# Side chains at the edge of a TonB domain

An exposed β-strand offers a binder backbone hydrogen bonds, but water competes for every one of them, and the nearby side chains need suitable partners too. The site on this target, a TonB C-terminal domain-containing protein from Betaproteobacteria, combined such a strand with acidic, aromatic and aliphatic residues.

Target sequence: MLYAEAWARKIQLNMTFDMVREAAQKPHTDPLVTVAIRSDGSVESVTFVRPSGVPELDAAIRRIVQSQAPYPPFPPGLARDYDVVEIRRTWFFDMAVRLY

Starting minibinder, 93 residues: MLTKEEVVKRLKEIGKKYGAEVVPLRRVGSKTSLGIRVPFDAPGVWIVVDLDDRTIKVYPDDDYELSEAELETIQEIVDEAKAVLEQLDEEDQ

A model of the two together, with the target as the first chain:
């Protein structure tokens, strides 16, 4: 399974729509978010390339990403040479959180 | 000669051809590196193209024994990525 795909599936499977339900009912865009993951699986940053327009929803996205940390670490060889992977996805909040 | 952006685009096309995912990786002092995550059975393989060093390195996940077919696929990806990397224009920095 691909690393970023596995990451997105973890968010989707463990994401409770309840965490975002009220905020997602407000008019919003589909935010485009870059999550930077360190080699140890910790979150380096959450950057909104395109924010949702609803601060509460954007805050919930940060909370969701942090709540699922730590993510799978890099293999030891890769971790010696590289320390961050960047995963960019659009978030959708129709009946559940889905990432594409 | 290709720019870094054009090389990234070509590497993503290679990734699509093999069902592989191409994502940015960073190291201290590096401006651009791309990891190609090959979709074998878990755990898998990373093929990393470093545009600063102009290197390609293969990082298998721990203790994963690669089949002959998987090794051939890795070699095909490396060969294609190498051909693209050779076209990179150093003045694009």
């Amino acid at each position: 399974m691909l690393y970023a795909e596995a990451w997105a599936r973890k968010i989707q499977l463990n994401m409770t729509f309840d965490m975002v339900r009220e905020a997602a009912q407000k008019p919003h865009t589909d935010p485009l978010v870059t999550v930077a993951i360190r080699s140890d699986g910790s979150v380096e940053s959450v950057t909104f390339v395109r924010p949702s327009g609803v601060p509460e929803l954007d805050a919930a996205i940060r909370r969701i990403v942090q709540s699922q940390a730590p993510y799978p670490p890099f293999p030891p060889g890769l971790a010696r040479d590289y320390d961050v992977v960047e995963i960019r996805r659009t978030w959708f909040f129709d009946m559940a959180v889905r990432l594409y | 000669m290709l720019t870094k952006e054009e090389v990234v685009k070509r590497l993503k096309e290679i990734g699509k051809k093999y069902g592989a995912e191409v994502v940015p990786l960073r190291r201290v002092g590096s401006k651009t590196s791309l990891g190609i995550r090959v979709p074998f059975d878990a755990p898998g393989v990373w093929i990393v193209v470093d545009l600063d060093d102009r290197t390609i390195k293969v990082y298998p996940d721990d203790d994963y024994e690669l089949s002959e077919a998987e090794l051939e696929t890795i070699q095909e990806i490396v060969d294609e990525a190498k051909a693209v990397l050779e076209q990179l224009d150093e003045e694009d920095q």

None of these binders was made or assayed; all structures and effects on binding are predictions. Each round modified the running best, initially the starting design, and was compared with it. Residues belong to the binder unless labelled as the target's.

## The sheet face and target Y82

Round 1 made W46L, and the modelled interface deteriorated sharply. On strand 3, W46 had rested against target Y3, P75 and L78, whereas the variant could not be placed reliably. Leucine is also hydrophobic, but probably lacked the breadth to span these residues.

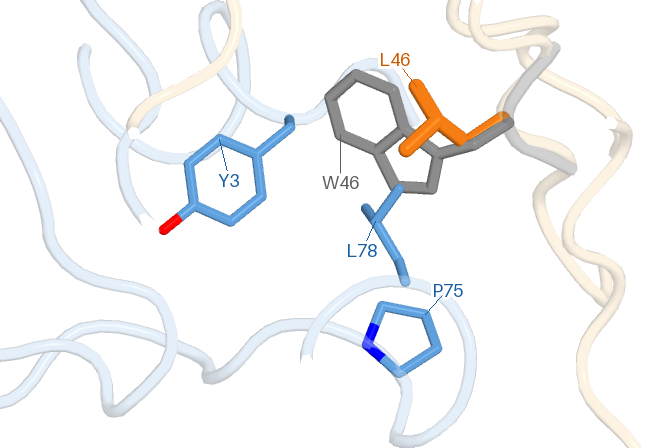
W46L overlaid on the earlier pose near target Y3, P75 and L78, with the old side chain gray, the new one orange and target residues blue. Throughout, dashed lines are the polar contacts of just the one model drawn; the description keeps to bonds found in a majority of the models.

Round 2 combined S33V and Y59G, with a strongly negative predicted effect. S33 on strand 2 had touched target Y82, while Y59 on strand 4 had covered target G77, L78, D81 and Y82 and hydrogen-bonded to D81. No dependable pose remained. Losing the tyrosine side chain was a plausible cause, though the substitutions were not separated.

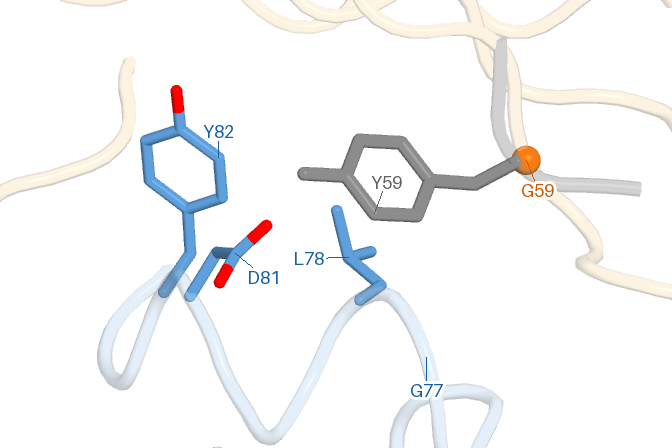
Y59G overlaid on the earlier pose beside target G77, L78, D81 and Y82.

With L25Q and D61S in round 3, the binder became much less likely to bind, by the model. L25 on strand 1 had nestled among target F74, Y82 and V85; loop residue D61 had only grazed target P75. The variant's position was uncertain. A polar amide would suit leucine's oily surroundings poorly, although D61S may have contributed.

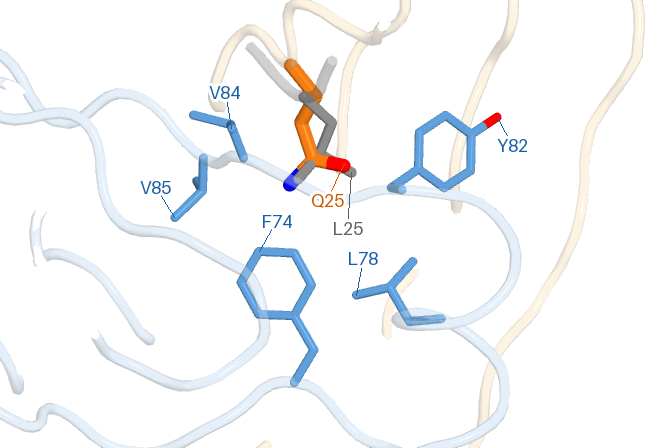
L25Q overlaid on the earlier pose among target F74, L78, Y82 and V85.

## Strand 1 and the neighboring sheet

Round 4 introduced R26F, and the predicted effect was severely negative. R26 had formed salt bridges with target E44 and E86, lain against target V84, and paired its backbone with target D83 and V84. Phenylalanine offers no charge to these acids, which may explain why no convincing complex emerged.

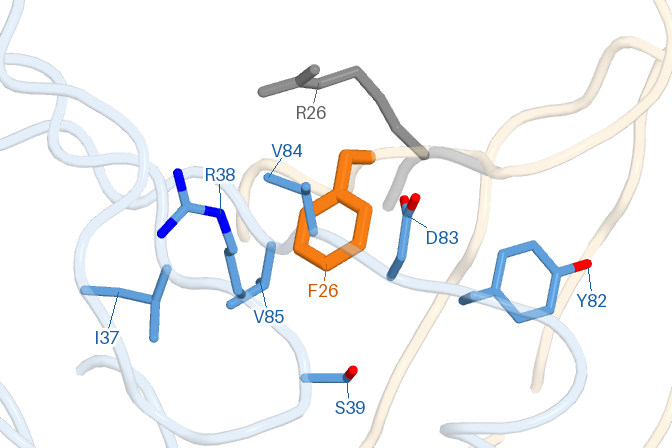
R26F overlaid on the earlier pose near target Y82, D83, V84 and V85.

After R27K in round 5, the modelled interface improved greatly. Lysine leaned on target Y82 just as arginine had, but neighboring V28 gained a backbone hydrogen bond with target D81 and contact with Y82. Meanwhile E21, R37 and P39 left target L2. The slimmer side chain may have allowed the strand pairing to extend. This variant became the running best.

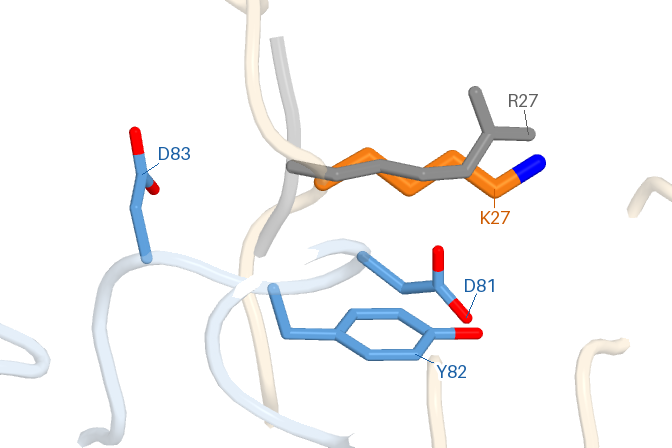
R27K beside target D81, Y82 and D83.

Round 6 tried R37N, which left the modelled interface essentially unchanged. This strand 2 position traded contact with target Y82 for packing on target L2 and a hydrogen bond to the target Y3 backbone. Among other shifts, S33 replaced D50 as a hydrogen-bond partner of target Y82. Gains and losses apparently balanced, and the substitution was not kept.

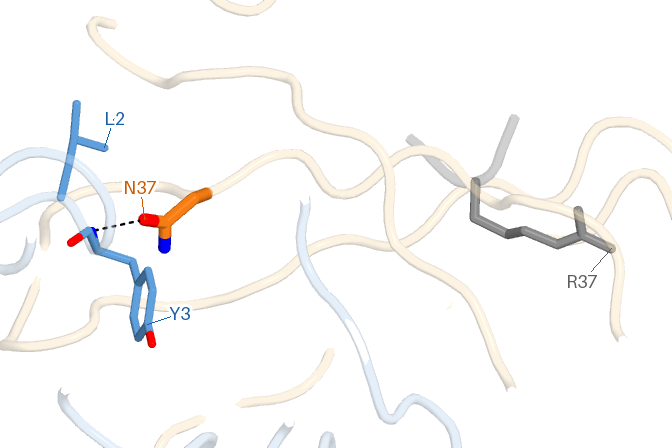
R37N near target L2 and Y3, with the old binder overlaid on the new pose.

P24I and G44D, paired in round 7, made the binder far less likely to bind, by the model. Isoleucine preserved proline's packing and backbone hydrogen bond with target E86, and the new loop aspartate just brushed target M1. R26 switched its salt bridge from target D83 to E86, and S33 again took over from D50. These modest shifts did not explain so large a loss.

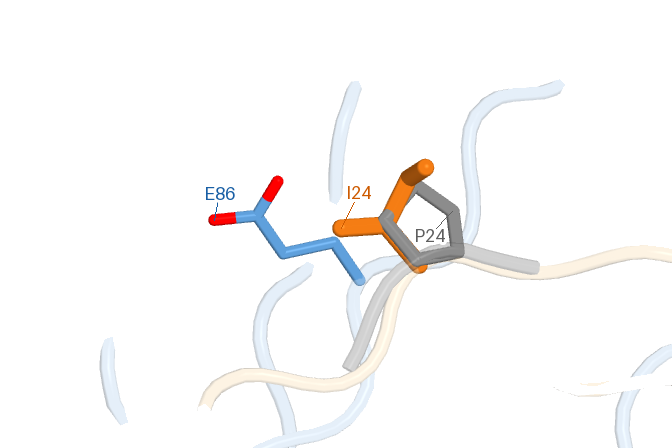
P24I next to target E86.

In round 8, R26N caused a steep deterioration of the modelled interface. Arginine had been bridging to target E44 and D83; with asparagine, no trustworthy pose was found. A small polar residue thus fared like the aromatic one, suggesting a need for positive charge and reach.

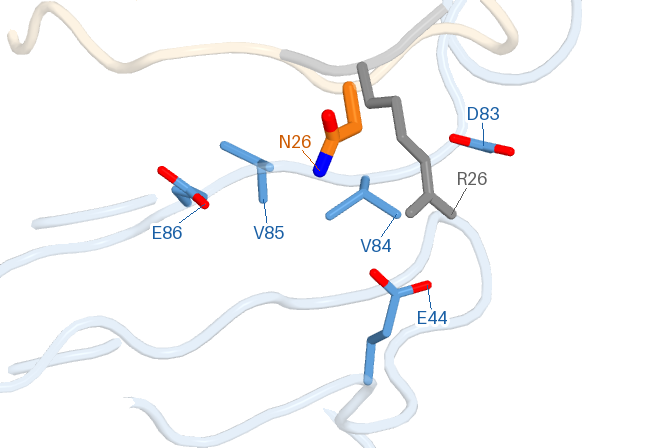
R26N overlaid on the earlier pose near target E44, D83, V84 and E86.

The predicted effect of E21M with K27R, in round 9, was strongly negative. On strand 1, methionine touched target A4 but gave up glutamate's salt bridge to target R89. The restored arginine still met target Y82, and R26 moved from target D83 to E86. New contacts of R37 with target M1 and D62 with target P76 did not compensate. Since the pair undid an earlier gain, the lost charge could not take all the blame.

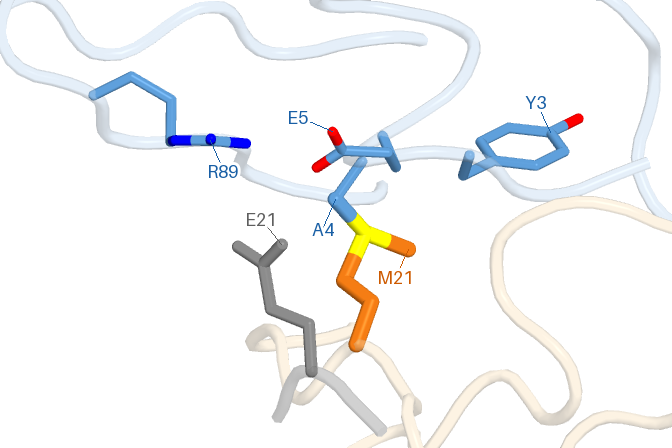
E21M near target Y3, A4, E5 and R89.

## Strand 2 and the surrounding contacts

Round 10 brought L34F and R37G, and the predicted effect was about neutral. L34 had contacted target V84 and E86, and R37 target Y82, but neither replacement touched the target consistently. Those contacts seemed dispensable in this combination, and the running best stood.

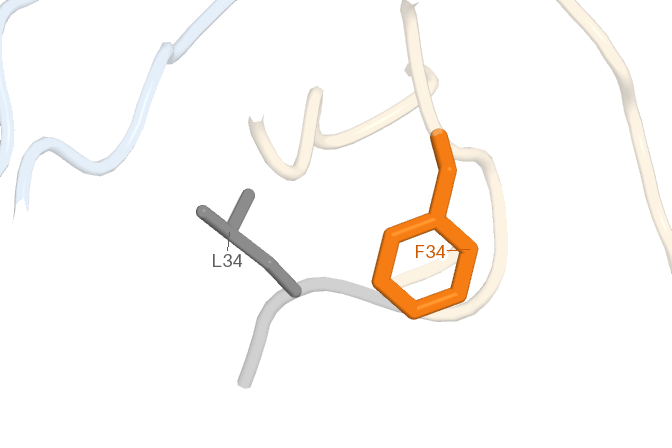
L34F, with the old binder overlaid on the new pose and no target residue close enough to draw.

Round 11 joined R26N to K57R, leaving a binder much less likely to bind, by the model. K57 on strand 4 had made only glancing contact with target D81, while R26 had held salt bridges to target E44 and D83. As with R26N alone, the pose was unresolved, so arginine at position 57 provided no rescue.

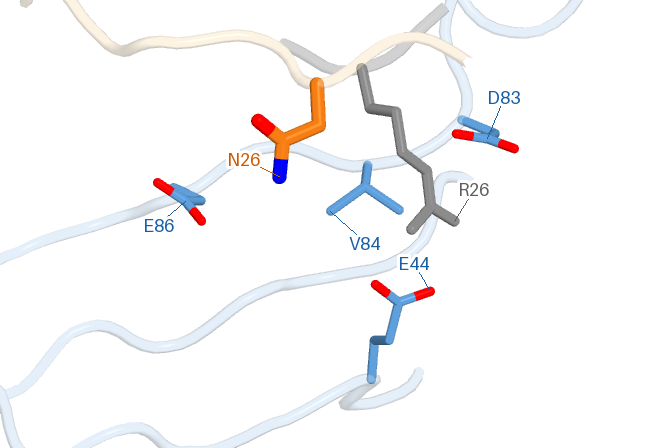
R26N overlaid on the earlier pose beside target E44, D83, V84 and E86.

The modelled interface deteriorated with K27R and D41E in round 12. Position 27 stayed against target Y82, but the longer acid at loop position 41 lost aspartate's contact with target L2 and hydrogen bond to the target Y3 backbone. Either substitution could have mattered, though every comparison at position 27 was consistent with a preference for lysine.

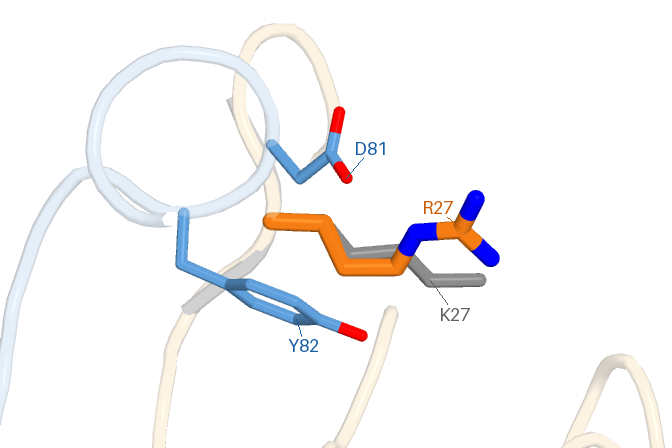
K27R beside target D81 and Y82.

For L34V and R37N, in round 13, the predicted effect was heavily negative. Valine lost leucine's contacts with target V84 and E86, while asparagine again reached target L2 and Y3. V28's packing and D50's hydrogen bond with target Y82 disappeared, and R26 exchanged target D83 for E86. R37N alone had been neutral, which implicated valine or the combination. Lost contact at position 34 was an incomplete explanation, since L34F had lost it too.

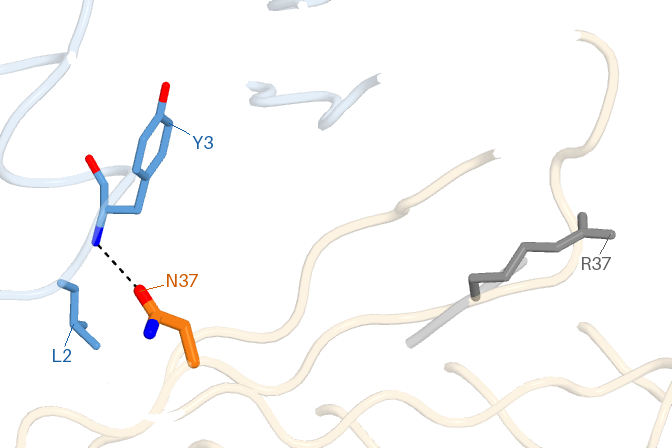
R37N at target L2 and Y3, with the old binder overlaid on the new pose.

Round 14 made R37Q and D61E, and the binder was more likely to bind, by the model. Glutamine left target Y82 to pack against target L2 and Y3 and hydrogen-bond to the Y3 backbone. E61 reached target P75, which D61 had not steadily contacted, and P39 regained target L2. Both side chains may have broadened the interface, but neither was isolated. The pair joined K27 in the running best.

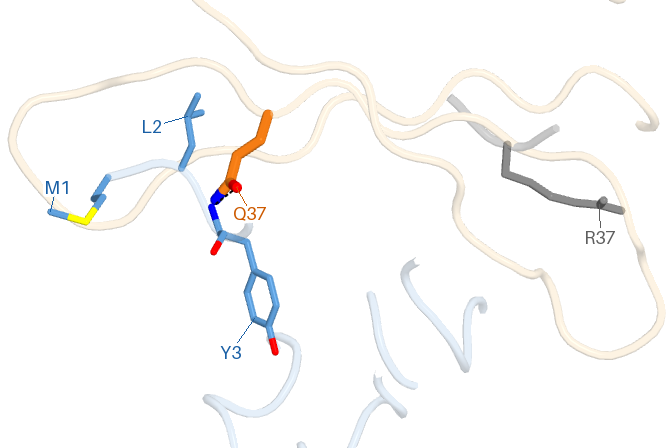
R37Q near target M1, L2 and Y3, with the old binder overlaid on the new pose.

## Around the paired strands

With V23L in round 15, the modelled interface deteriorated drastically. V23 on strand 1 had sat against target V85, and the leucine variant had no reliable placement. Valine's compact, β-branched shape favors strands and probably fitted a space too tight for leucine.

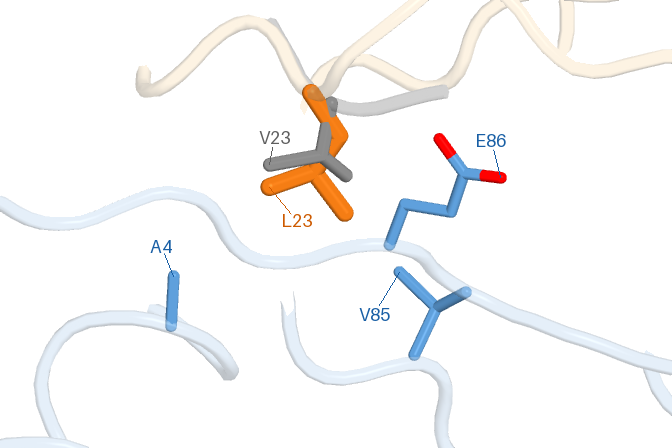
V23L overlaid on the earlier pose near target A4, V85 and E86.

P24D had a negative predicted effect in round 16. The backbone hydrogen bond to target E86 survived, and E21 gained contact with target A4, but proline's packing gave way to a carboxylate close to E86. Repulsion probably added to any cost of losing the rigid ring.

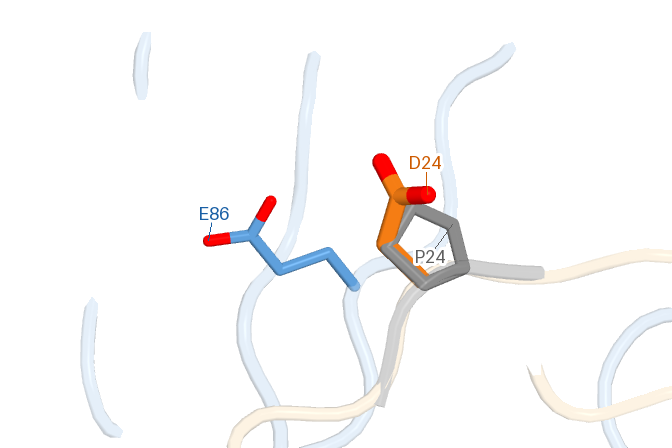
P24D next to target E86.

Round 17's V48A left the binder less likely to bind, by the model. Alanine on strand 3 still touched target Y82, yet L25 lost contact with target F74. Valine's extra bulk may have supported the whole hydrophobic cluster.

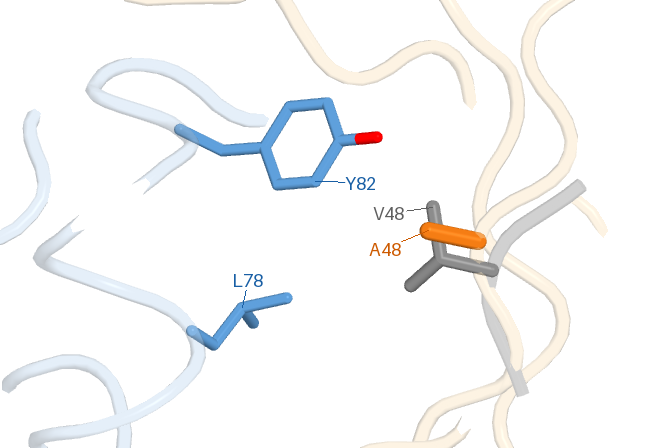
V48A near target L78 and Y82.

In round 18, P24I and V28D were combined, and the modelled interface deteriorated. Isoleucine again retained the contacts with target E86. In the loop, V28 had paired its backbone with target D81 and packed against target D83; aspartate instead made a backbone hydrogen bond to D83 while bringing like charges together. R26 shifted from target D83 to E86, and S33 gained a hydrogen bond to target Y82. Repulsion was plausible, but every variant lacking P24 had also lost ground.

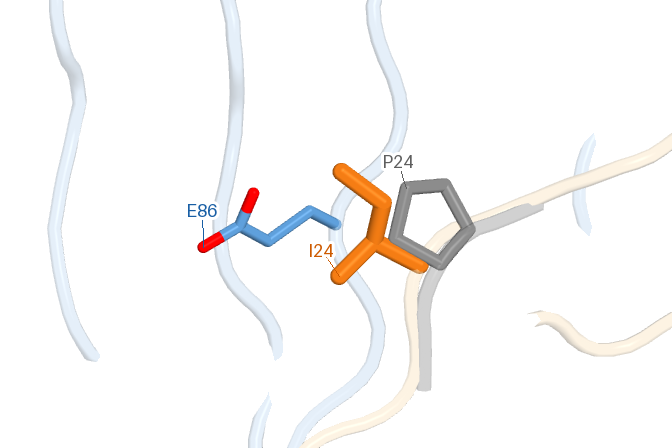
P24I beside target E86.

## The whole interface

The best design overall came from round 14 and carried R27K, R37Q and D61E. It had a confidently predicted interface and was far more likely to bind than the starting design, by the model.

Final sequence: MLTKEEVVKRLKEIGKKYGAEVVPLRKVGSKTSLGIQVPFDAPGVWIVVDLDDRTIKVYPEDDYELSEAELETIQEIVDEAKAVLEQLDEEDQ

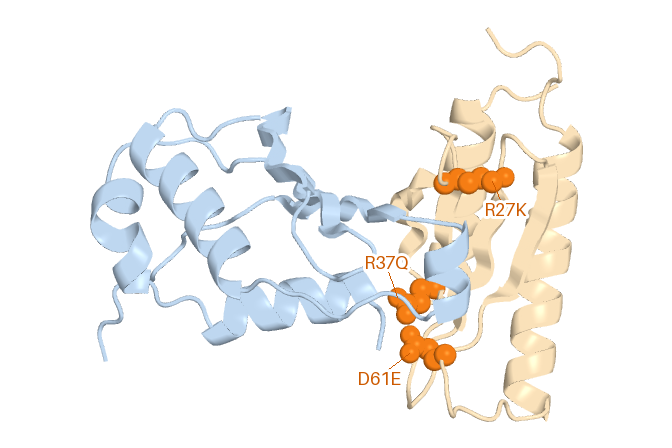
The final complex, with the target pale blue, the binder pale orange and side chains that differ from the start as orange spheres.

The predictions favor a binder whose first strand and adjoining loop pair with the target backbone between D81 and E86. Along that stretch they favor compact valine at 23, proline at 24, a long cation at 26 for the target's acids, and lysine over arginine at 27. Behind it, W46 supplies a broad aromatic surface for target Y3, P75 and L78, and V48 supplies bulk against target Y82.

Support for hydrophobic L25 and V28, aromatic Y59, acidic E21 opposite target R89, and the peripheral Q37 and E61 came only from paired substitutions, so their individual roles are less certain. The predictions argue against shrinking the hydrophobic side chains on the sheet face, enlarging position 23, neutralizing position 26, or placing acids directly beside target D83 and E86.